Side-chain swaps in a nanobody modelled against Rhodobacter glutaredoxin

The target is glutaredoxin from Rhodobacter: MRVELYRTRNCTEGQQVALWLWRAGVPHGDRDLSDPAVSADLRKRTRIGISPVVLVDGRAVWGTAREQIRRLRGLGIG

The starting binder is a nanobody, numbered sequentially along its chain: QVQLVESGGGLVQAGGSLRLSCAASGSTFNIYHVGWYRQAPGKQREVVATSFSLGNTYYADSVKGRFTISRDNDKNTVDLQMNNLKPEDTADYYCRALFEFSSTRTAFYWGQGTQVTVSS

This is the structural model for those sequences.
């Protein structure tokens, strides 16, 4: 499975997801939503413009860090 | 192929300081995340400090205010400045990195470790 994290640098929820992926040893992309090109691409693909968002094989997982981690575990990630 | 090599470990008295360094070498890559784990005898390996790709950092509560992580993307190195060392900081210290090899391929690598011993 291909995992990509979209977040802003100072997002507390985004950092919680990043730390969980790091601790769990989950290979992932880490994309900066403060870059307008990154933000525009995410909105085009998912219609989501908030931080954080995880794409799993292109399918969006959003919500609080806890909700996203729970969903990622339910997909067998982590 | 990619390698991570730690250096700077050794014996130091309590209250002292050490600076650990981790050098990444190998084929073309970007370092997304890099940081330090440690493992004391009989304990599980734990995260000490992490420098995330977007520039934010994480520190374990036990080291906050005493340890500082810094990275140099031009040299592909990450350092851990450890001040006010305590006997409880005695452990093998491991560098870990998440590398990006392409827009679709990332992988984790571990270093071999460097021993830090803090005597009372």
């Amino acid at each position: 499975m291909r995992v990509e994290l979209y977040r802003t640098r100072n997002c507390t929820e985004g950092q919680q997801v990043a730390l969980w992926l790091w601790r769990a040893g989950v290979p992932h992309g880490d994309r900066d939503l403060s870059d307008p090109a990154v933000s525009a691409d995410l909105r085009k693909r998912t219609r989501i413009g908030i931080s954080p968002v995880v794409l799993v094989d292109g399918r969006a997982v959003w919500g609080t860090a806890r909700e996203q981690i729970r969903r990622l575990r339910g997909l067998g990630i982590g | 192929q990619v390698q991570l090599v730690e250096s700077g470990g050794g014996l130091v008295q309590a209250g002292g300081s050490l600076r650990l360094s981790c050098a990444a070498s190998g084929s073309t890559f970007n370092i997304y995340h890099v940081g330090w784990y440690r493992q004391a005898p009989g304990k599980q390996r734990e995260v000490v400090a992490t420098s995330f790709s977007l520039g934010n950092t994480y520190y374990a509560d036990s080291v906050k205010g005493r340890f500082t992580i810094s990275r140099d993307n031009d040299k592909n190195t990450v350092d851990l400045q450890m001040n006010n060392l305590k006997p409880e900081d005695t452990a093998d210290y491991y560098c870990r990195a998440l590398f990006e090899f392409s827009s679709t391929r990332t992988a984790f690598y571990w270093g071999q470790g460097t021993q830090v011993t803090v005597s009372s």

All complexes described here are computed models, and the binding outcomes are predictions drawn from them rather than measurements.

1. The binder's V34, in CDR1, grazes target W22, while S103, in CDR3, hydrogen-bonds to target R2 through its backbone. If V34M and S103A are made together, the binder is predicted to bind the target better. M34 remains marginal to the interface and A103 keeps the backbone bond, so the contacts do not explain the gain. The variant becomes the current lead.

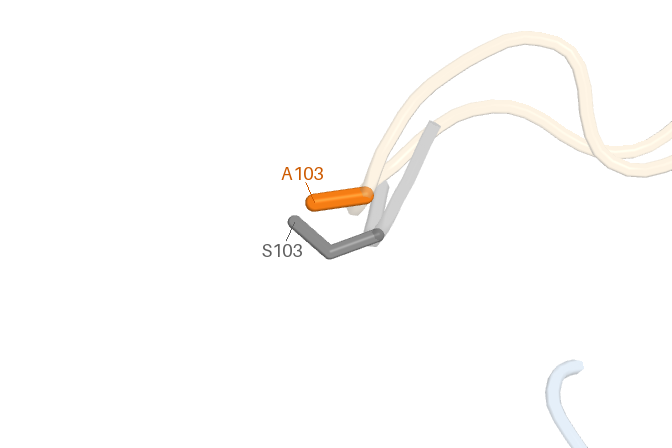
S103A, with the old side chain gray and the new one orange; target residues, blue in the close-ups, are too distant to appear here. Each close-up shows one of several predicted models, with close polar atoms joined by dashes; some don't hold up in repeat predictions, and the text doesn't count them.

2. Here F108V is examined, replacing a CDR3 ring that lies against target W22, G25, V26 and P27. Predicted binding is greatly diminished by it. V108 reaches only G25, and the binder's framework loses the Y37 hydrogen bond and V47 packing with W22 itself. Valine is probably too short to cover this nonpolar patch. F108 stays.

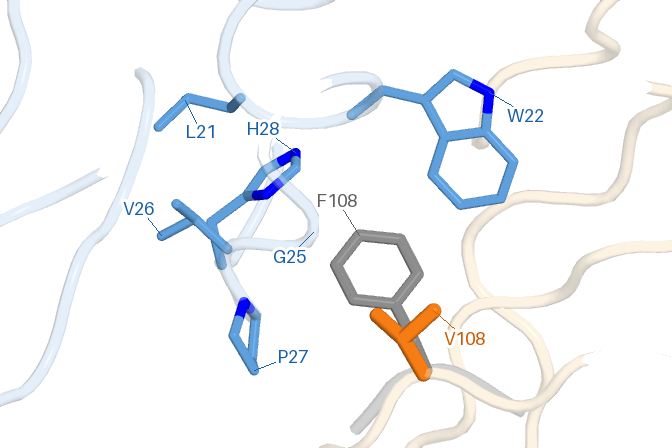
F108V beside target W22, G25, V26 and P27.

3. Y32I replaces a CDR1 tyrosine that rests on target G29 and D30 and hydrogen-bonds to R31. Predicted affinity improves after this swap. I32 only brushes target H28, G29 and D30, but binder E100 gains a salt bridge with R31, and other contacts shift in CDR2. Removing the bulky ring may let the neighbouring loops settle more favorably. This is now the current lead.

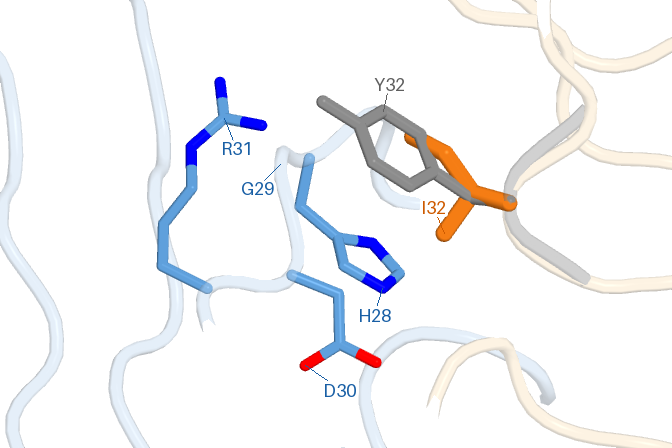
Y32I with target H28, G29, D30 and R31.

4. The binder's H33, in CDR1, contacts target W22 and D30 and hydrogen-bonds to H28; R96, in CDR3, lies against W22 and bonds to its backbone. Variant H33Y with R96P shows a large loss in predicted affinity. No reliable binding arrangement emerges, so new contacts cannot be assigned. Tyrosine may crowd the site, or proline may distort the base of CDR3. Both swaps are discarded.

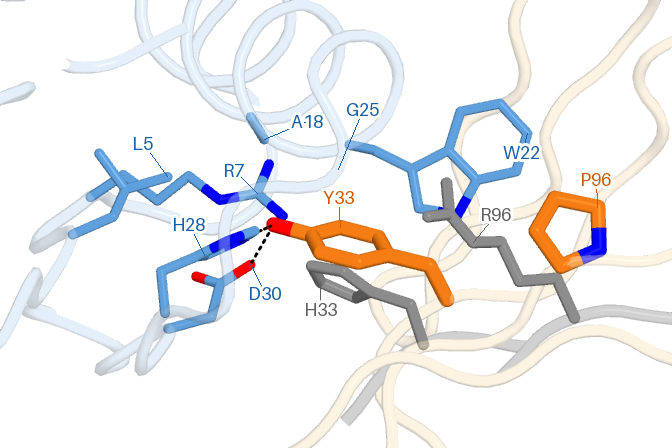
H33Y and R96P near target W22, H28 and D30.

5. In CDR3, the binder's E100 forms a salt bridge with target R31. If E100R reverses its charge, the binder is expected to bind about equally well. R100 pairs with target E4 instead. Because this edge of the target offers both charges, one ion pair plausibly substitutes for the other. The current lead keeps E100.

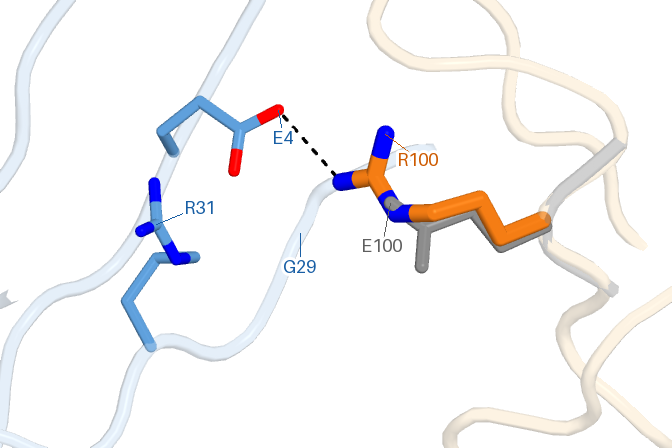
E100R with target E4, G29 and R31.

6. Here A103S is examined, restoring the original serine where the binder's alanine skims target R2 and R31. Modelled binding is essentially unaffected. S103 makes similarly faint contacts, now including target E4. This indifference suggests that V34M supplied the gain in the first variant, although the background now also contains I32. A103 is retained.

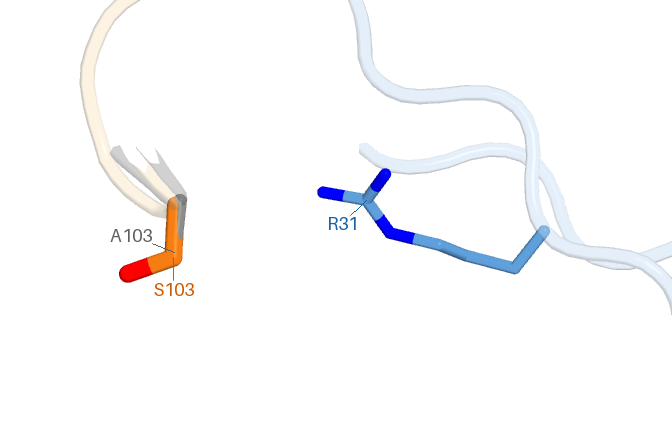
A103S beside target R31.

7. N56D puts a negative charge on a CDR2 residue that leans against target Q15. Computed affinity is improved after the swap. D56 forms a salt bridge with target R7 and a hydrogen bond to Q15, and the backbone of binder T57 also bonds to Q15. A carboxylate of nearly the same shape as the old amide seems well matched to this basic, polar site, despite some lost packing elsewhere. The swap is carried into the current lead.

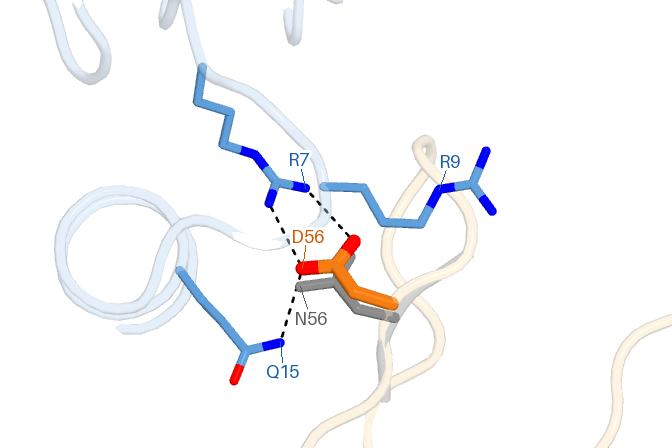
N56D with target R7, R9 and Q15.

8. D56W and E100I replace the binder's acids paired with target R7 and R31, the former also bonded to Q15. This variant registers a loss in predicted affinity. W56 lies against target Q15 and L19, I100 finds no lasting partner, and both salt bridges disappear. Nonpolar contact apparently fails to repay the lost polar interactions, though neither swap is tested alone. Neither is kept.

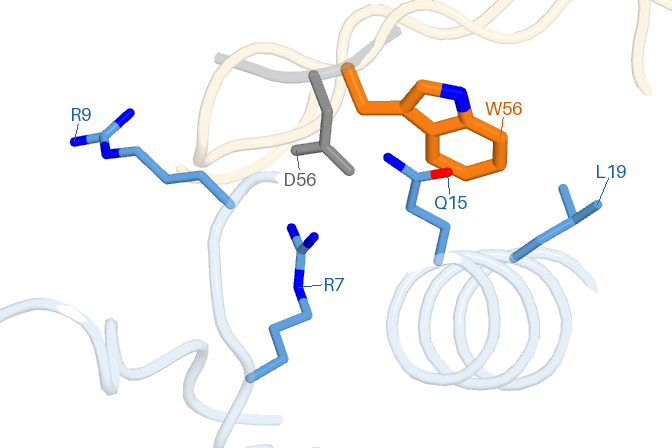
D56W near target R7, R9, Q15 and L19.

9. The binder's T104, in CDR3, only just reaches target R2. If T104Q is made, the binder should bind about as well, according to the prediction. The longer Q104 both lies against R2 and hydrogen-bonds to it. Such a peripheral bond may merely replace one with water. T104 remains.

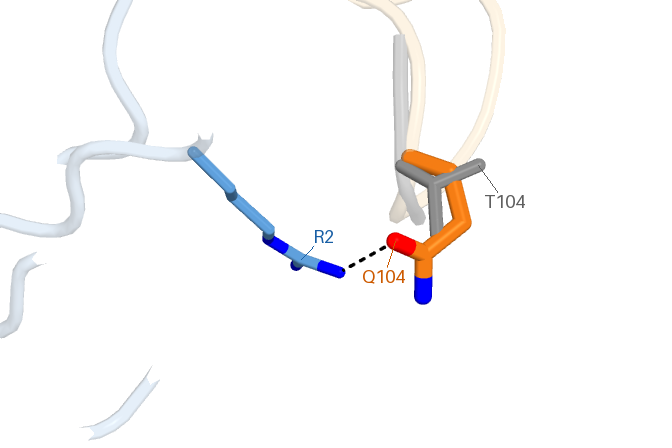
T104Q beside target R2.

10. Here R96L is examined, at the CDR3 position that touches target W22 and hydrogen-bonds to its backbone. Predicted binding is largely unaffected by it. L96 preserves the packing but not the bond, and binder Y37 also loses a hydrogen bond to W22. Nonpolar contact thus appears sufficient here, which suggests that the fourth variant suffered from the proline or from H33Y rather than simply from losing arginine. The current lead keeps R96.

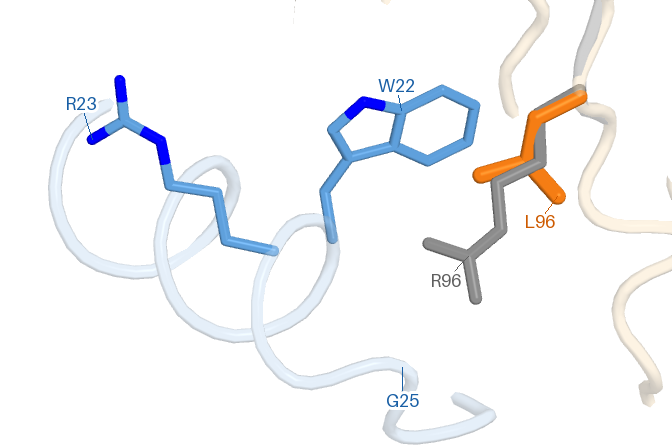
R96L with target W22, R23 and G25.

11. L98Q and F108T make two CDR3 residues polar: L98 covers target P27 and H28, and F108 spans W22 and G25 through P27. Predicted affinity is reduced after this pair of swaps. Q98 keeps its packing and adds hydrogen bonds to H28, but T108 scarcely meets W22 and P27. Binder Y37 and V47 again lose interactions with W22. The resemblance to F108V implicates the short threonine, without clearing Q98. Both swaps are dropped.

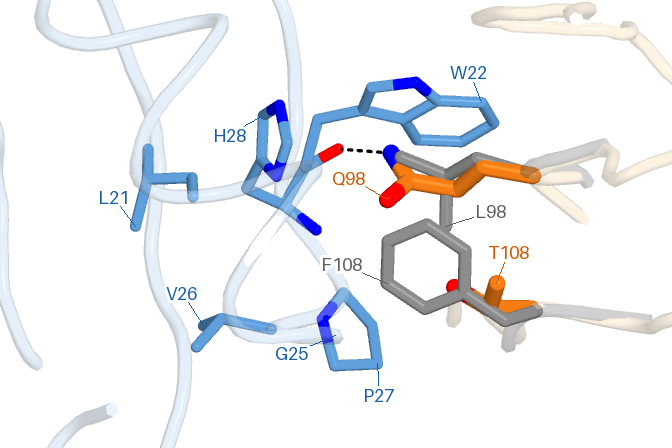
L98Q and F108T with target W22, G25, V26, P27 and H28.

12. A103E alters the CDR3 residue whose backbone bonds to target R2, and F108L alters the ring covering target W22 and G25 through P27. The variant shows no appreciable change in computed affinity. E103 retains the backbone bond, and L108 reaches the same target residues as phenylalanine. A sufficiently long hydrophobic side chain therefore seems able to serve without being aromatic. The current lead stands.

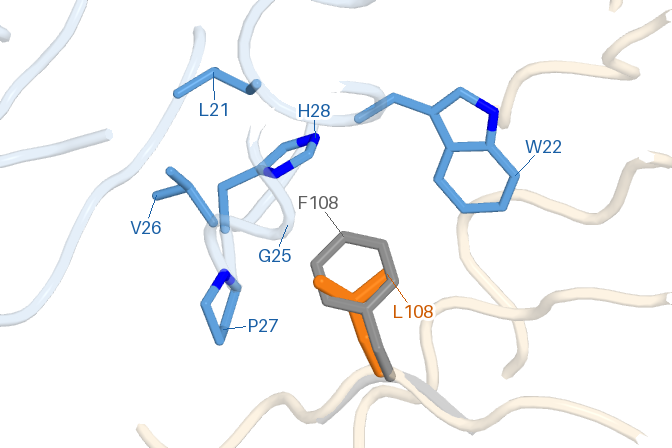
F108L beside target W22, G25, V26 and P27.

13. The binder's T104 has only a glancing contact with target R2. If T104W is made, the binder is predicted to bind equally well, or nearly so. W104 settles against R2, but, as with glutamine, closer contact with this probably flexible arginine seems to be worth little. The swap is not adopted.

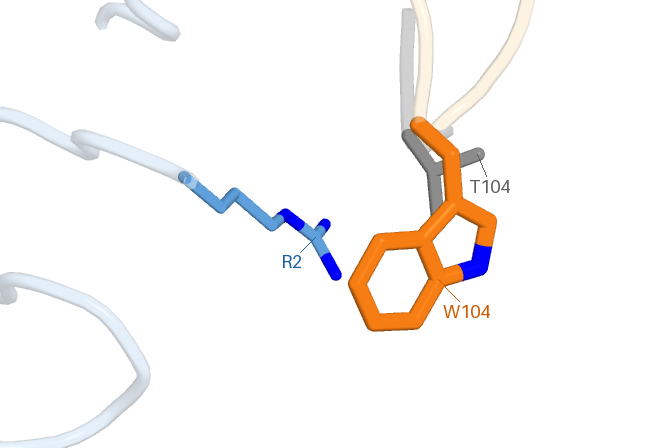
T104W beside target R2.

14. Here E100D is examined, shortening the CDR3 acid that pairs with target R31. Binding in the model is about the same. D100 holds no persistent contact with the target, so the salt bridge appears dispensable. That makes D56W the likelier cause of the loss in the eighth variant, and casts doubt on this bridge as the reason for the Y32I gain. E100 stays.

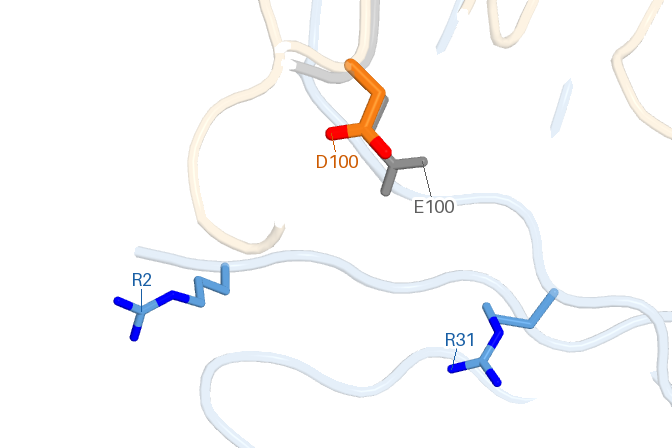
E100D with target R2 and R31.

15. L54V and Y58H both fall in CDR2, where L54 nestles among target R7, T8, R9, D30 and D32, and Y58 lies on target L19 and hydrogen-bonds to R23. Expected affinity is reduced after these swaps. V54 gains a backbone bond to R9 but loses T8, while H58 keeps L19 but loses R23. Binder S53 also gives up its hydrogen bond to D30. Shorter reach at either position could be responsible, and both swaps are set aside.

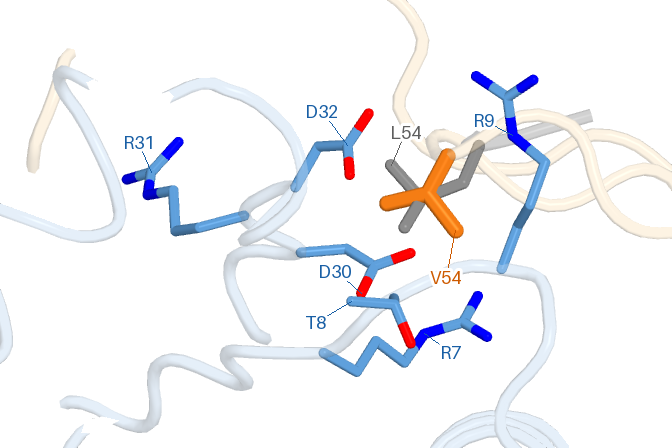
L54V among target R7, T8, R9, D30 and D32.

16. L98P and F108L change the CDR3 residues that cover target P27 and H28 and the adjoining patch around W22. This variant carries a large loss in predicted affinity. P98 now touches W22, L108 has no consistent target contact, and binder Y37 and T50 lose their hydrogen bonds to W22. Since L108 is tolerated alongside E103, proline is the likelier cause, perhaps by bending the CDR3 backbone and shifting the pose. The current lead is unchanged.

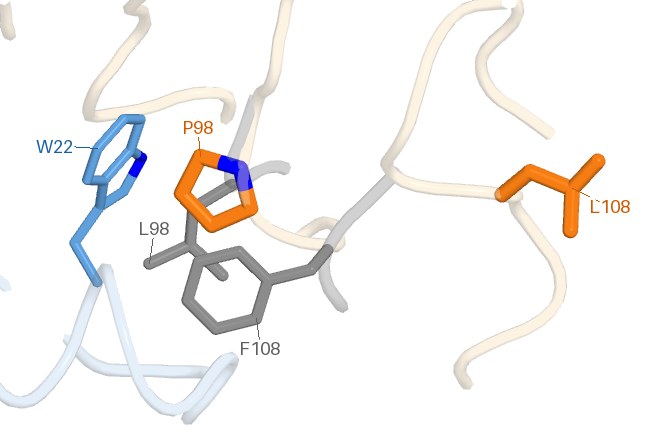
F108L and L98P with target W22, the earlier binder superposed on the variant's pose.

17. In CDR3, the binder's A103 bonds through its backbone to target R2, while A107 has no regular target partner. If A103R and A107E are made, the binder is expected to bind about equally well. R103 forms a salt bridge with target E4 and a hydrogen bond to Y6, but approaches the like charges of target R31 and R45; E107 remains unengaged. Attraction and repulsion may cancel. Neither swap is carried forward.

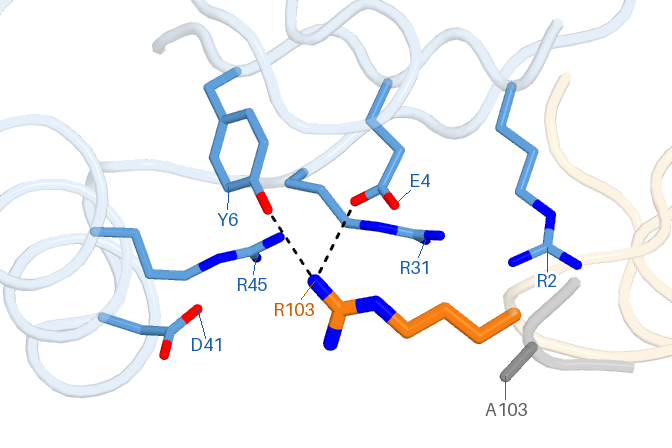
A103R with target R2, E4, Y6, R31 and R45.

The best design overall is the seventh variant, which carries Y32I, V34M, N56D and S103A and is predicted to bind far better than the starting nanobody, with a confidently modelled interface: QVQLVESGGGLVQAGGSLRLSCAASGSTFNIIHMGWYRQAPGKQREVVATSFSLGDTYYADSVKGRFTISRDNDKNTVDLQMNNLKPEDTADYYCRALFEFSATRTAFYWGQGTQVTVSS

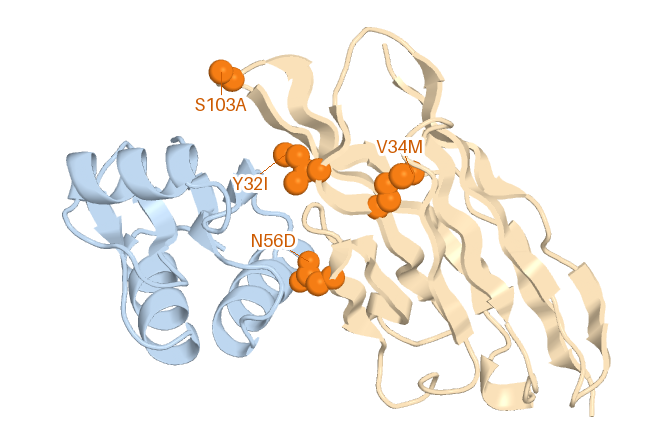
The final complex, with the target pale blue, the binder pale orange and the side chains that differ from the start as orange spheres.

The predictions favor a binder that encloses target W22, here with H33, Y37, V47, T50, R96 and F108, and covers the adjoining G25 to H28 stretch. Binder position 108 needs a large hydrophobic side chain, phenylalanine or leucine, whereas variants with valine or threonine there fare worse. Position 96 accepts arginine or leucine. H33 and L98 are best retained, although each is changed only alongside another swap.

In CDR2, the models favor aspartate at binder position 56, facing target R7 and Q15. L54 and Y58 are worth keeping for their reach to the target's R7 to R9 segment and to L19 and R23. In CDR1, isoleucine is preferred to tyrosine at position 32, and methionine probably to valine at 34, though neither makes much direct contact.

Binder positions 100, 103 and 104 tolerate varied side chains, and new contacts with target R2 and E4 bring no predicted gain. The changes to avoid are short side chains at 108 and, on the evidence of paired swaps, proline at 96 or 98, tryptophan at 56, and shortening 54 and 58 together.